The target, a DUF5615 domain-containing protein from Leptonema illini: MKLLLDSCIGRSAVHYLRSKGLEVVWAVEWGRDPGDKEMLRYAFENDAVLVTLDKDFGELAIVYGVLHAGIIRLTGIKSSEQGPFCKRILEKHPVDLKNRAIITASPDRIRIRLPED

The starting nanobody: QVQLVESGGGLVQAGGSLRLSCAASGISSLYTVLAWYRQDPGKQRALVARILANGRTKYDDSVKGRFTISRDNAKNTVHLQMNSLKPEDTAVYYCNAFDVFDKKEYWGQGTQVTVSS

Co-folded model of the target and the binder:
Amino acid sequence: MKLLLDSCIGRSAVHYLRSKGLEVVWAVEWGRDPGDKEMLRYAFENDAVLVTLDKDFGELAIVYGVLHAGIIRLTGIKSSEQGPFCKRILEKHPVDLKNRAIITASPDRIRIRLPED
Amino acid sequence: QVQLVESGGGLVQAGGSLRLSCAASGISSLYTVLAWYRQDPGKQRALVARILANGRTKYDDSVKGRFTISRDNAKNTVHLQMNSLKPEDTAVYYCNAFDVFDKKEYWGQGTQVTVSS
């Protein structure tokens, strides 16, 4: 499973996920701010689950129907826990992500939203 | 540059069917909203149907159950299947494309649909 990690996701999460054998593309390593358009395009074209702290990606997918390959939004999760938390979501919800779900996760709860239609 | 090329209009008897087609080029199917509008003489263009990149649709109430909008993202085409046509459906029909990120709207040249009694 391939992941695209937003610039706001910490280095410790990148190292953790790579150490577990996941293919991780981290936007910081691109050397520039790609913006939402390029992030979503890359995610869809490369079949990569987008991991972010920002609600805007999910809104683009839900309101405007922009194509993607699944979105995990982490909220209220400290940087040292972002990697382990993300991996648990990938393990527990692989079918939802394959169906292009938007998963919002905090320490207390996980919410799963599929595109309306 | 963005081009929208419409086809499929013409003259048809009431109760008949037409299929409108529009080929879009120079714009990405990943984040484009595609639509059909109609224009009556002396009036502003009105939405007939629109389809998001993810396939979610919306129809004007007057065409629900009779018209079906569809898109092919690989070919970047949008179609309007028009069934059970009425004289009131007579209008110029326009293909429309909206780029969600750039907030730019593009129009085709229009195709005439004429429904005779």
């Amino acid at each position: 499973m391939k992941l695209l990690l937003d610039s706001c996701i910490g280095r410790s999460a990148v190292h953790y996920l790579r150490s577990k054998g996941l293919e991780v593309v981290w936007a910081v390593e691109w050397g520039r701010d790609p913006g939402d358009k390029e992030m979503l395009r890359y995610a869809f074209e490369n079949d990569a689950v987008l991991v972010t702290l920002d609600k805007d990606f999910g809104e683009l997918a839900i309101v405007y129907g922009v194509l993607h390959a699944g979105i995990i939004r982490l909220t209220g999760i400290k940087s040292s826990e972002q990697g382990p938390f993300c991996k648990r979501i990938l393990e527990k919800h692989p079918v939802d992500l394959k169906n292009r779900a938007i998963i919002t996760a905090s320490p207390d709860r996980i919410r799963i939203r599929l595109p309306e239609d | 540059q963005v081009q929208l090329v419409e086809s499929g209009g013409g003259l048809v008897q009431a109760g008949g069917s037409l299929r409108l087609s529009c080929a879009a080029s120079g714009i990405s199917s990943l984040y484009t909203v595609l639509a059909w509008y109609r224009q009556d003489p002396g009036k502003q263009r009105a939405l007939v149907a629109r389809i998001l990149a993810n396939g979610r649709t919306k129809y004007d109430d007057s065409v629900k159950g009779r018209f079906t909008i569809s898109r092919d993202n690989a070919k970047n085409t949008v179609h309007l299947q028009m069934n059970s046509l009425k004289p009131e459906d007579t209008a110029v029909y326009y293909c429309n494309a909206f780029d969600v990120f750039d907030k730019k709207e593009y129009w085709g040249q229009g195709t005439q649909v004429t429904v005779s009694s």

The site comprised helical residues, including K37, R41, F44, L60 and Y64, and the loop from G65 to L67. The nanobody's CDR1 and CDR2 loops made backbone hydrogen bonds to target L67 and G65, while CDR3 supplied a salt bridge to target K37.

Both chains are numbered sequentially, without an antibody numbering scheme. Every substitution was in the binder, and every variant was compared with the baseline, the best design up to that point. All structures and effects on binding described here were computed, not measured.

## Variant 1

The substitutions were Y to W at position 31 and A to N at position 53. Y31 had rested against target K37 and V66, and A53 against L67. The variant ranked worse. Those contacts survived and W31 added target R41, but binder F101 lost target V66. Neither substitution could be blamed individually.

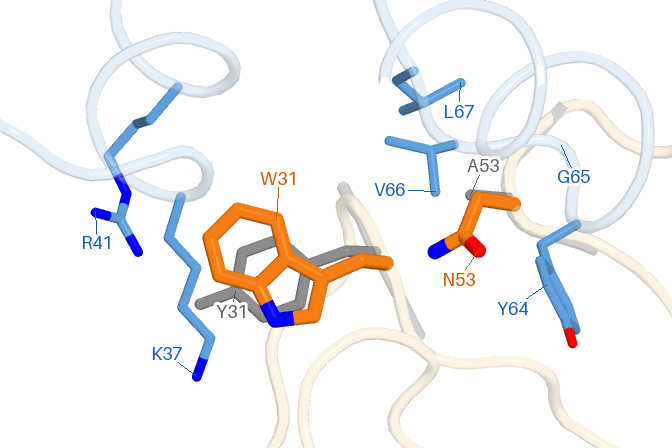
Y31W and A53N near target K37, R41, V66 and L67, with old side chains gray, new ones orange and target residues blue. Throughout, dashed lines are the polar contacts of just the one model drawn; the text goes by what most predictions agree on, which may be fewer bonds.

## Variant 2

This variant combined L to I at position 30, V to F at position 100 and F to L at position 101. On the target, L30 had met R41, F44 and L67; V100 had met Y64; and F101 had covered D36, K37, L60 and V66. Predicted affinity was lower. I30 added packing against L67 and F100 retained Y64, but L101 reached only K37 and L60. The ring at 100 may have displaced its neighbor.

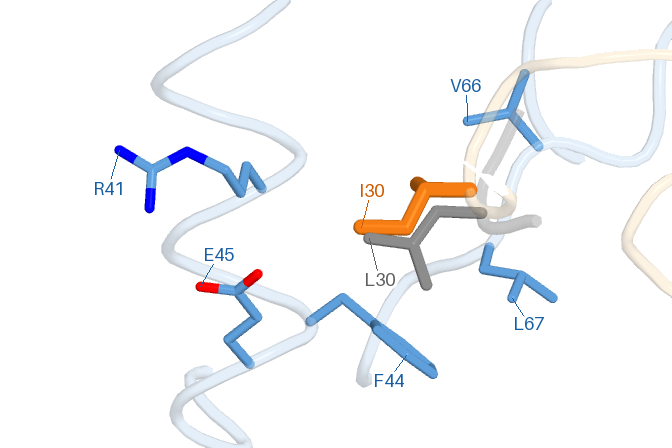
L30I beside target R41, F44 and L67.

## Variant 3

R to Y at position 56 accompanied V to T at position 100 and F to W at position 101. R56 had hydrogen-bonded to the target backbone at I62 and V63, while V100 and F101 lay by Y64 and K37, respectively. A large predicted loss followed. Y56 found no stable partner, T100 kept Y64, and W101 exchanged V66 for L40. Both lost hydrogen bonds and extra bulk may have contributed.

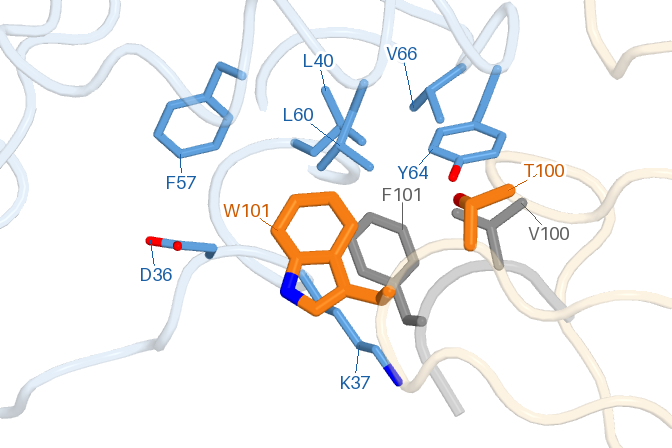
F101W and V100T near target K37, L40, L60 and Y64.

## Variant 4

The substitutions were Y to R at position 31, G to R at position 55 and F to H at position 101. Y31 and F101 had both touched target K37 and V66, whereas G55 had no regular partner. The variant ranked far worse. It could not be placed reliably on the target. Putting arginine and histidine near a positively charged lysine may have introduced repulsion and weakened nonpolar packing.

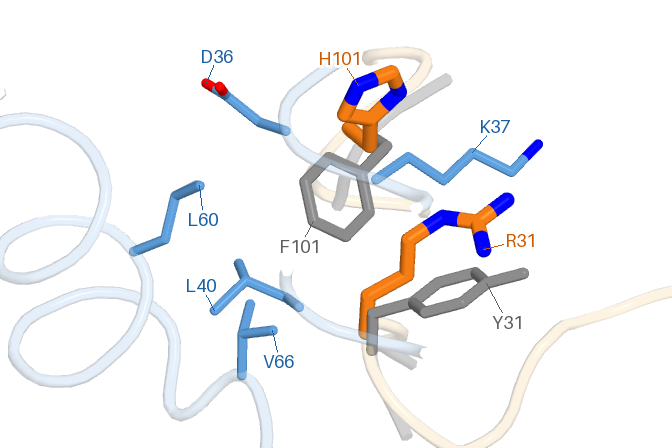
F101H and Y31R with target K37, L60 and V66.

## Variant 5

L to V at position 52 was paired with F to W at position 101. L52 had lain against target Y64 and G65, and F101 between K37 and L60. This was a poorer predicted binder. V52 kept its partners and W101 again traded V66 for L40, but binder L30 lost its backbone hydrogen bond to target L67. The large indole may have shifted the binder.

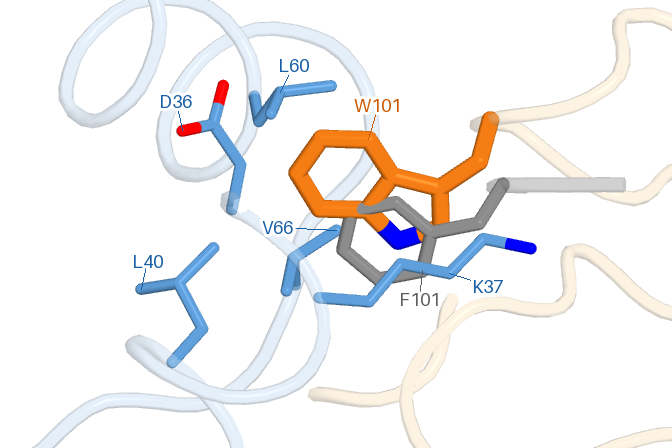
F101W among target D36, K37, L40 and L60.

## Variant 6

F to L at position 101 alone replaced the ring touching target D36, K37, L60 and V66. Predicted affinity was higher, and this became the baseline. L101 kept D36, K37 and L60 and exchanged V66 for L40. Tryptophan had reached the same partners, so leucine's advantage probably lay in its smaller size or its shape. The loss in variant 2 now appeared to involve the accompanying substitutions.

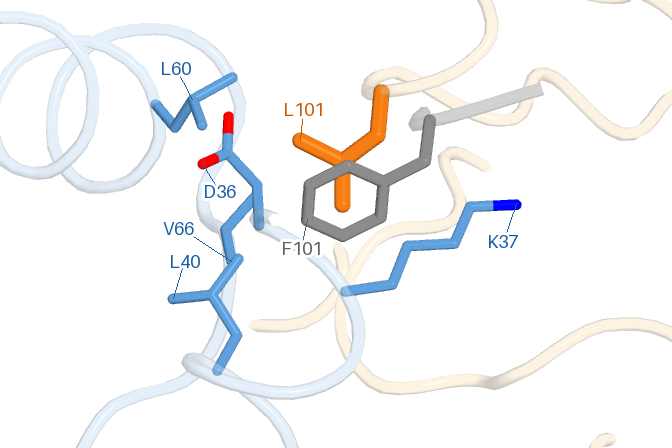
F101L among target D36, K37, L40, L60 and V66.

## Variant 7

R to N at position 56 and D to T at position 102 replaced a hydrogen-bond donor to target I62 and V63 and the salt-bridge partner of target K37. The pair was computed to be strongly unfavorable. N56 only grazed target E116 and D117, and T102 scarcely reached K37. Neutral threonine cannot form a salt bridge, a likely cost, although its effect was not isolated.

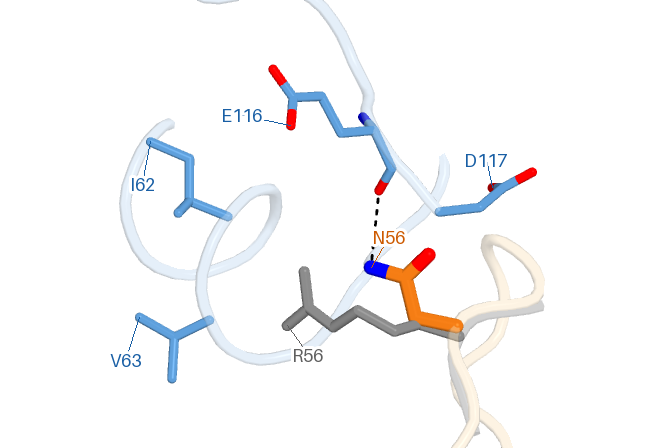
R56N with target I62, V63, E116 and D117.

## Variant 8

Y to W at position 31 returned alongside V to A at position 100. Y31 had touched target K37 and V66, and V100 had touched Y64. The variant ranked better, and both substitutions were carried forward. W31 added L40 and R41, while A100 stayed on Y64, joined by binder F98. The indole probably covered more nonpolar surface, and alanine may have made room for F98. Given variant 1, any benefit of W31 could be outweighed by its context.

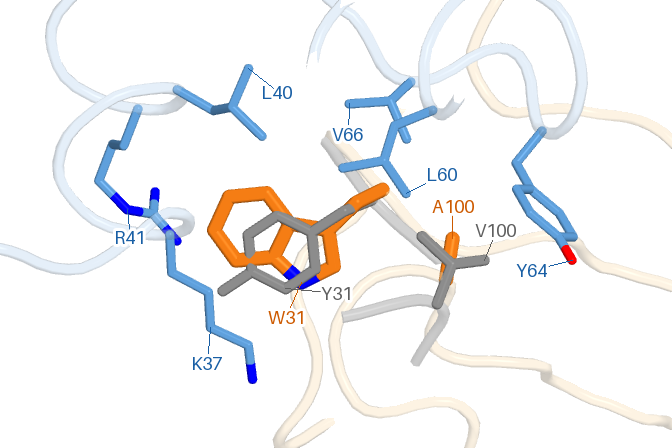
Y31W and V100A near target K37, L40, R41 and Y64.

## Variant 9

This variant combined S to K at position 28, W to Y at position 31 and A to F at position 100. S28 had grazed target R41, W31 had spanned K37, L40, R41 and V66, and A100 had met Y64. Predicted affinity was far lower. K28 had no lasting partner, and Y31 held only K37, adding a hydrogen bond to its backbone. F100 spread across L60, Y64 and V66, but binder L30 lost its backbone bond to target L67. Broader packing at 100 apparently could not offset a loosened CDR1.

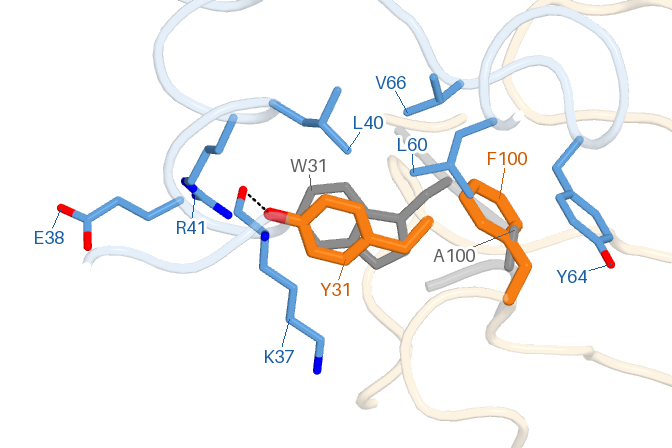
W31Y and A100F near target K37, R41, L60 and Y64.

## Variant 10

The substitutions were N to R at position 54, F to N at position 98 and A to G at position 100. N54 had bonded to target G65, and the other two had flanked Y64. The result was a large predicted loss. R54 kept G65 and bonded to the backbone of target A61, and binder R56 gained a salt bridge to target E116. However, N98 and G100 largely released Y64, suggesting that this packing mattered more than the added polar contacts.

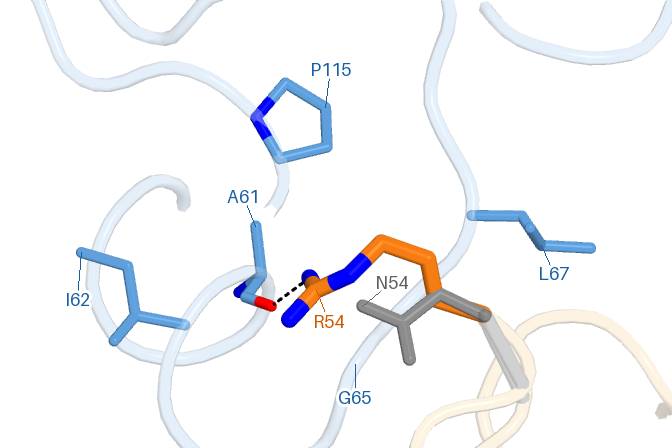
N54R beside target A61 and G65.

## Variant 11

W to F at position 31 and L to F at position 101 altered two residues that shared target K37 and L40. The variant ranked worse. Both positions retained every partner, so the contacts did not explain the loss, though it agreed with the earlier preference for leucine over phenylalanine at 101.

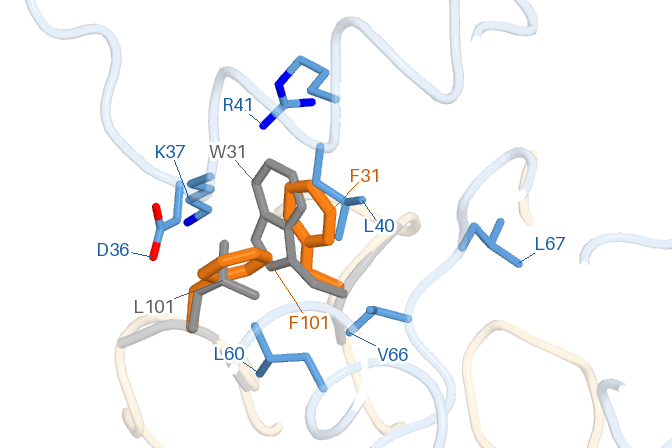
L101F and W31F around target K37, L40, R41 and L60.

## Variant 12

S to F at position 28 came with L to W at position 52. S28 had brushed target R41, and L52 had rested on Y64 and G65. The combination was computed to be unfavorable. F28 remained marginal, and binder W52 and R56 gained hydrogen bonds to the backbone of target V63. Binder L30, however, lost target R41, perhaps because the added bulk disturbed CDR1.

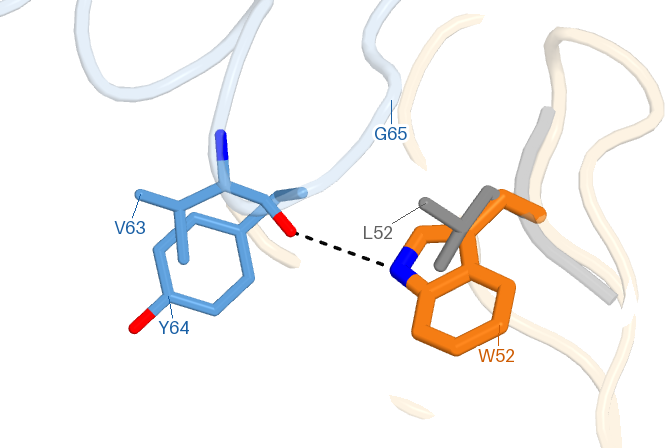
L52W beside target V63, Y64 and G65.

## Variant 13

L to V at position 30 joined R to H at position 56 and F to W at position 98. L30 had touched target R41, F44 and L67, R56 by now only skimmed I62 and E116, and F98 lay on Y64. Predicted affinity was lower. H56 stayed peripheral and W98 kept Y64, but V30 lost R41, suggesting that valine was too short.

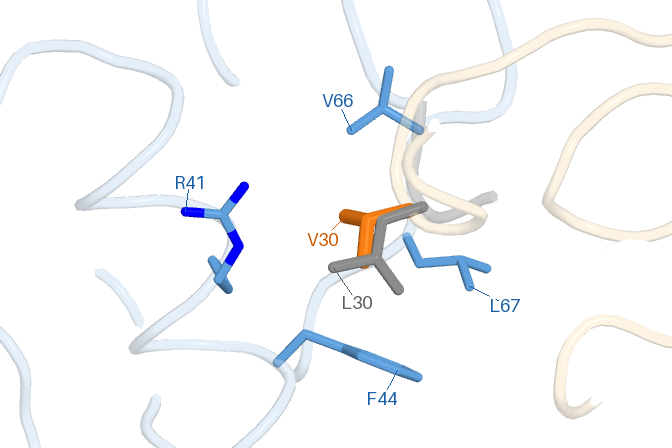
L30V near target R41, F44 and L67.

## Variant 14

L to Q at position 52 and F to L at position 98 changed two neighbors of target Y64. Predicted affinity was essentially unchanged, and the baseline stood. Both kept Y64, and Q52 bonded to the backbone of target V63. Binder R56 and K103 gained target E116 and Y64, respectively. The additional contacts seemed to offer no net advantage.

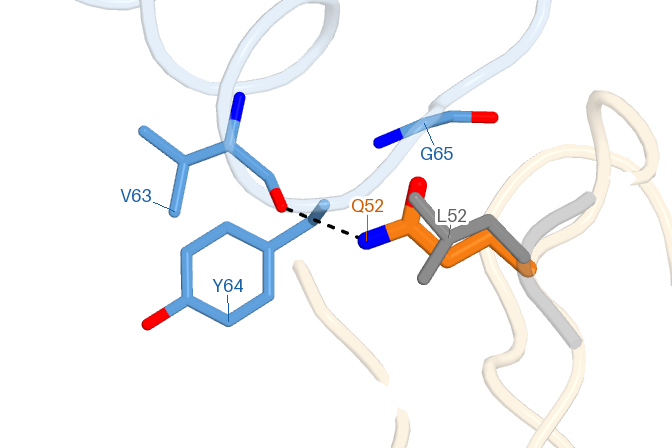
L52Q beside target V63, Y64 and G65.

## Variant 15

V to G at position 33 removed a side chain lying against target Y64. The variant ranked about level and was not kept. G33 made no persistent contact, but binder K103 reached Y64 and binder R56 bonded to the backbone of target V63, possibly compensating.

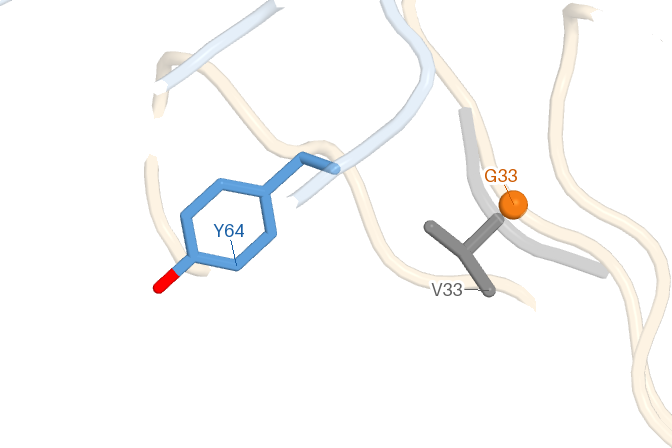
V33G next to target Y64.

## Variant 16

The substitutions were L to I at position 30, R to Y at position 56 and L to P at position 101. L30 had engaged target R41, F44 and L67, R56 had skimmed I62 and E116, and L101 had touched D36, K37, L40 and L60. This was a better predicted binder and became the baseline.

I30 preserved its predecessor's contacts. Y56 lay against target P115 and E116, hydrogen-bonding to the latter's backbone. P101 kept only K37, and binder K103 gained target Y64. Proline may have stiffened CDR3 in a useful shape, but no substitution was isolated here.

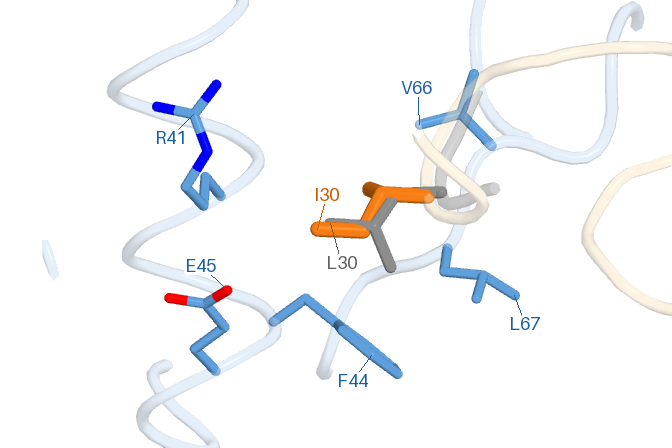
L30I against target R41, F44 and L67.

## Variant 17

Y to R at position 56 removed the ring from target P115 and E116. There was little predicted change, and Y56 was retained. R56 bonded instead to the backbone of target I62. The two appeared interchangeable here, so the preceding gain probably came from I30, P101 or both.

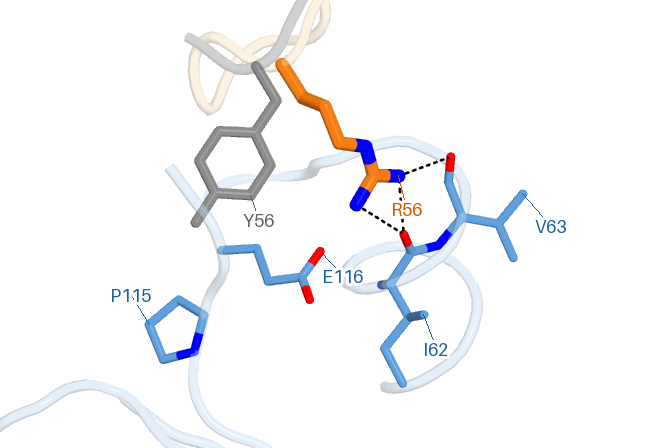
Y56R with target I62, P115 and E116.

## Variant 18

P to I at position 101 and D to F at position 102 replaced a packing partner and a salt-bridge partner of target K37. The variant ranked far worse. I101 reached D36, K37 and L40, and F102 lay against K37 without pairing its charge. As in variant 7, the missing salt bridge was a likely cause.

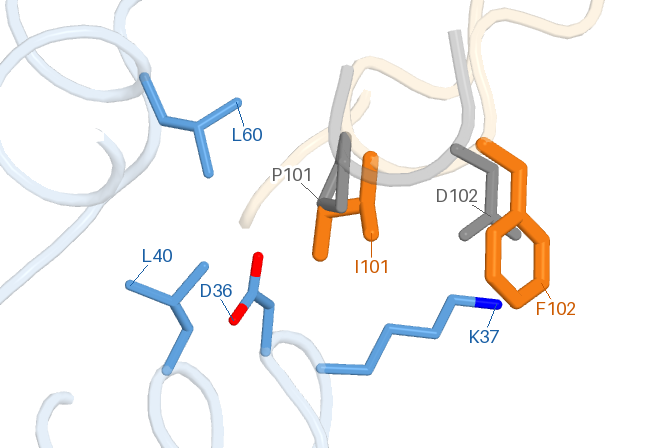
P101I and D102F near target D36, K37 and L40.

## The resulting design

Variant 16 was the best overall and ranked far better than the start. It carried I30, W31, Y56, A100 and P101, and its interface was predicted with confidence.

Its sequence: QVQLVESGGGLVQAGGSLRLSCAASGISSIWTVLAWYRQDPGKQRALVARILANGYTKYDDSVKGRFTISRDNAKNTVHLQMNSLKPEDTAVYYCNAFDAPDKKEYWGQGTQVTVSS

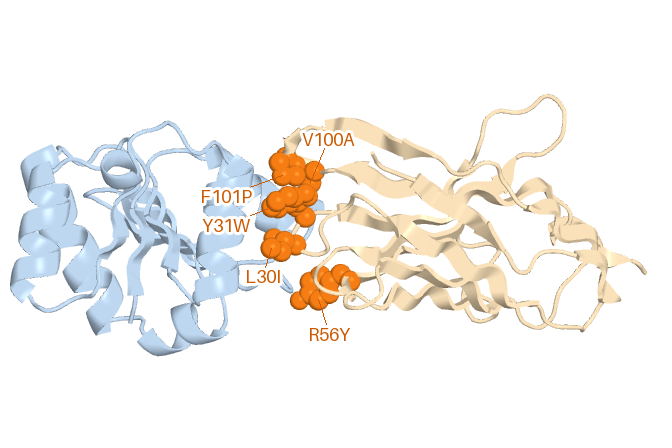
The final complex, with the target pale blue, the binder pale orange and side chains differing from the start as orange spheres.

Around target K37, the predictions favored charge pairing combined with nonpolar cover. Binder D99 and D102 formed salt bridges, a broad ring at 31 extended to target L40, R41 and V66, and a compact leucine or proline suited 101. Around target Y64, they favored alanine at binder position 100 and a hydrophobic residue at 98. Binder positions 30 and 54 held the target loop through backbone hydrogen bonds, with leucine or isoleucine at 30 also reaching target R41 and F44. Positions 33, 52 and 56 allowed some variation.

The predictions argued against removing the acid at 102, shortening 30, stripping the packing from 98 and 100 together, or placing aromatic rings at 100 or 101, although most of this evidence came from combined substitutions.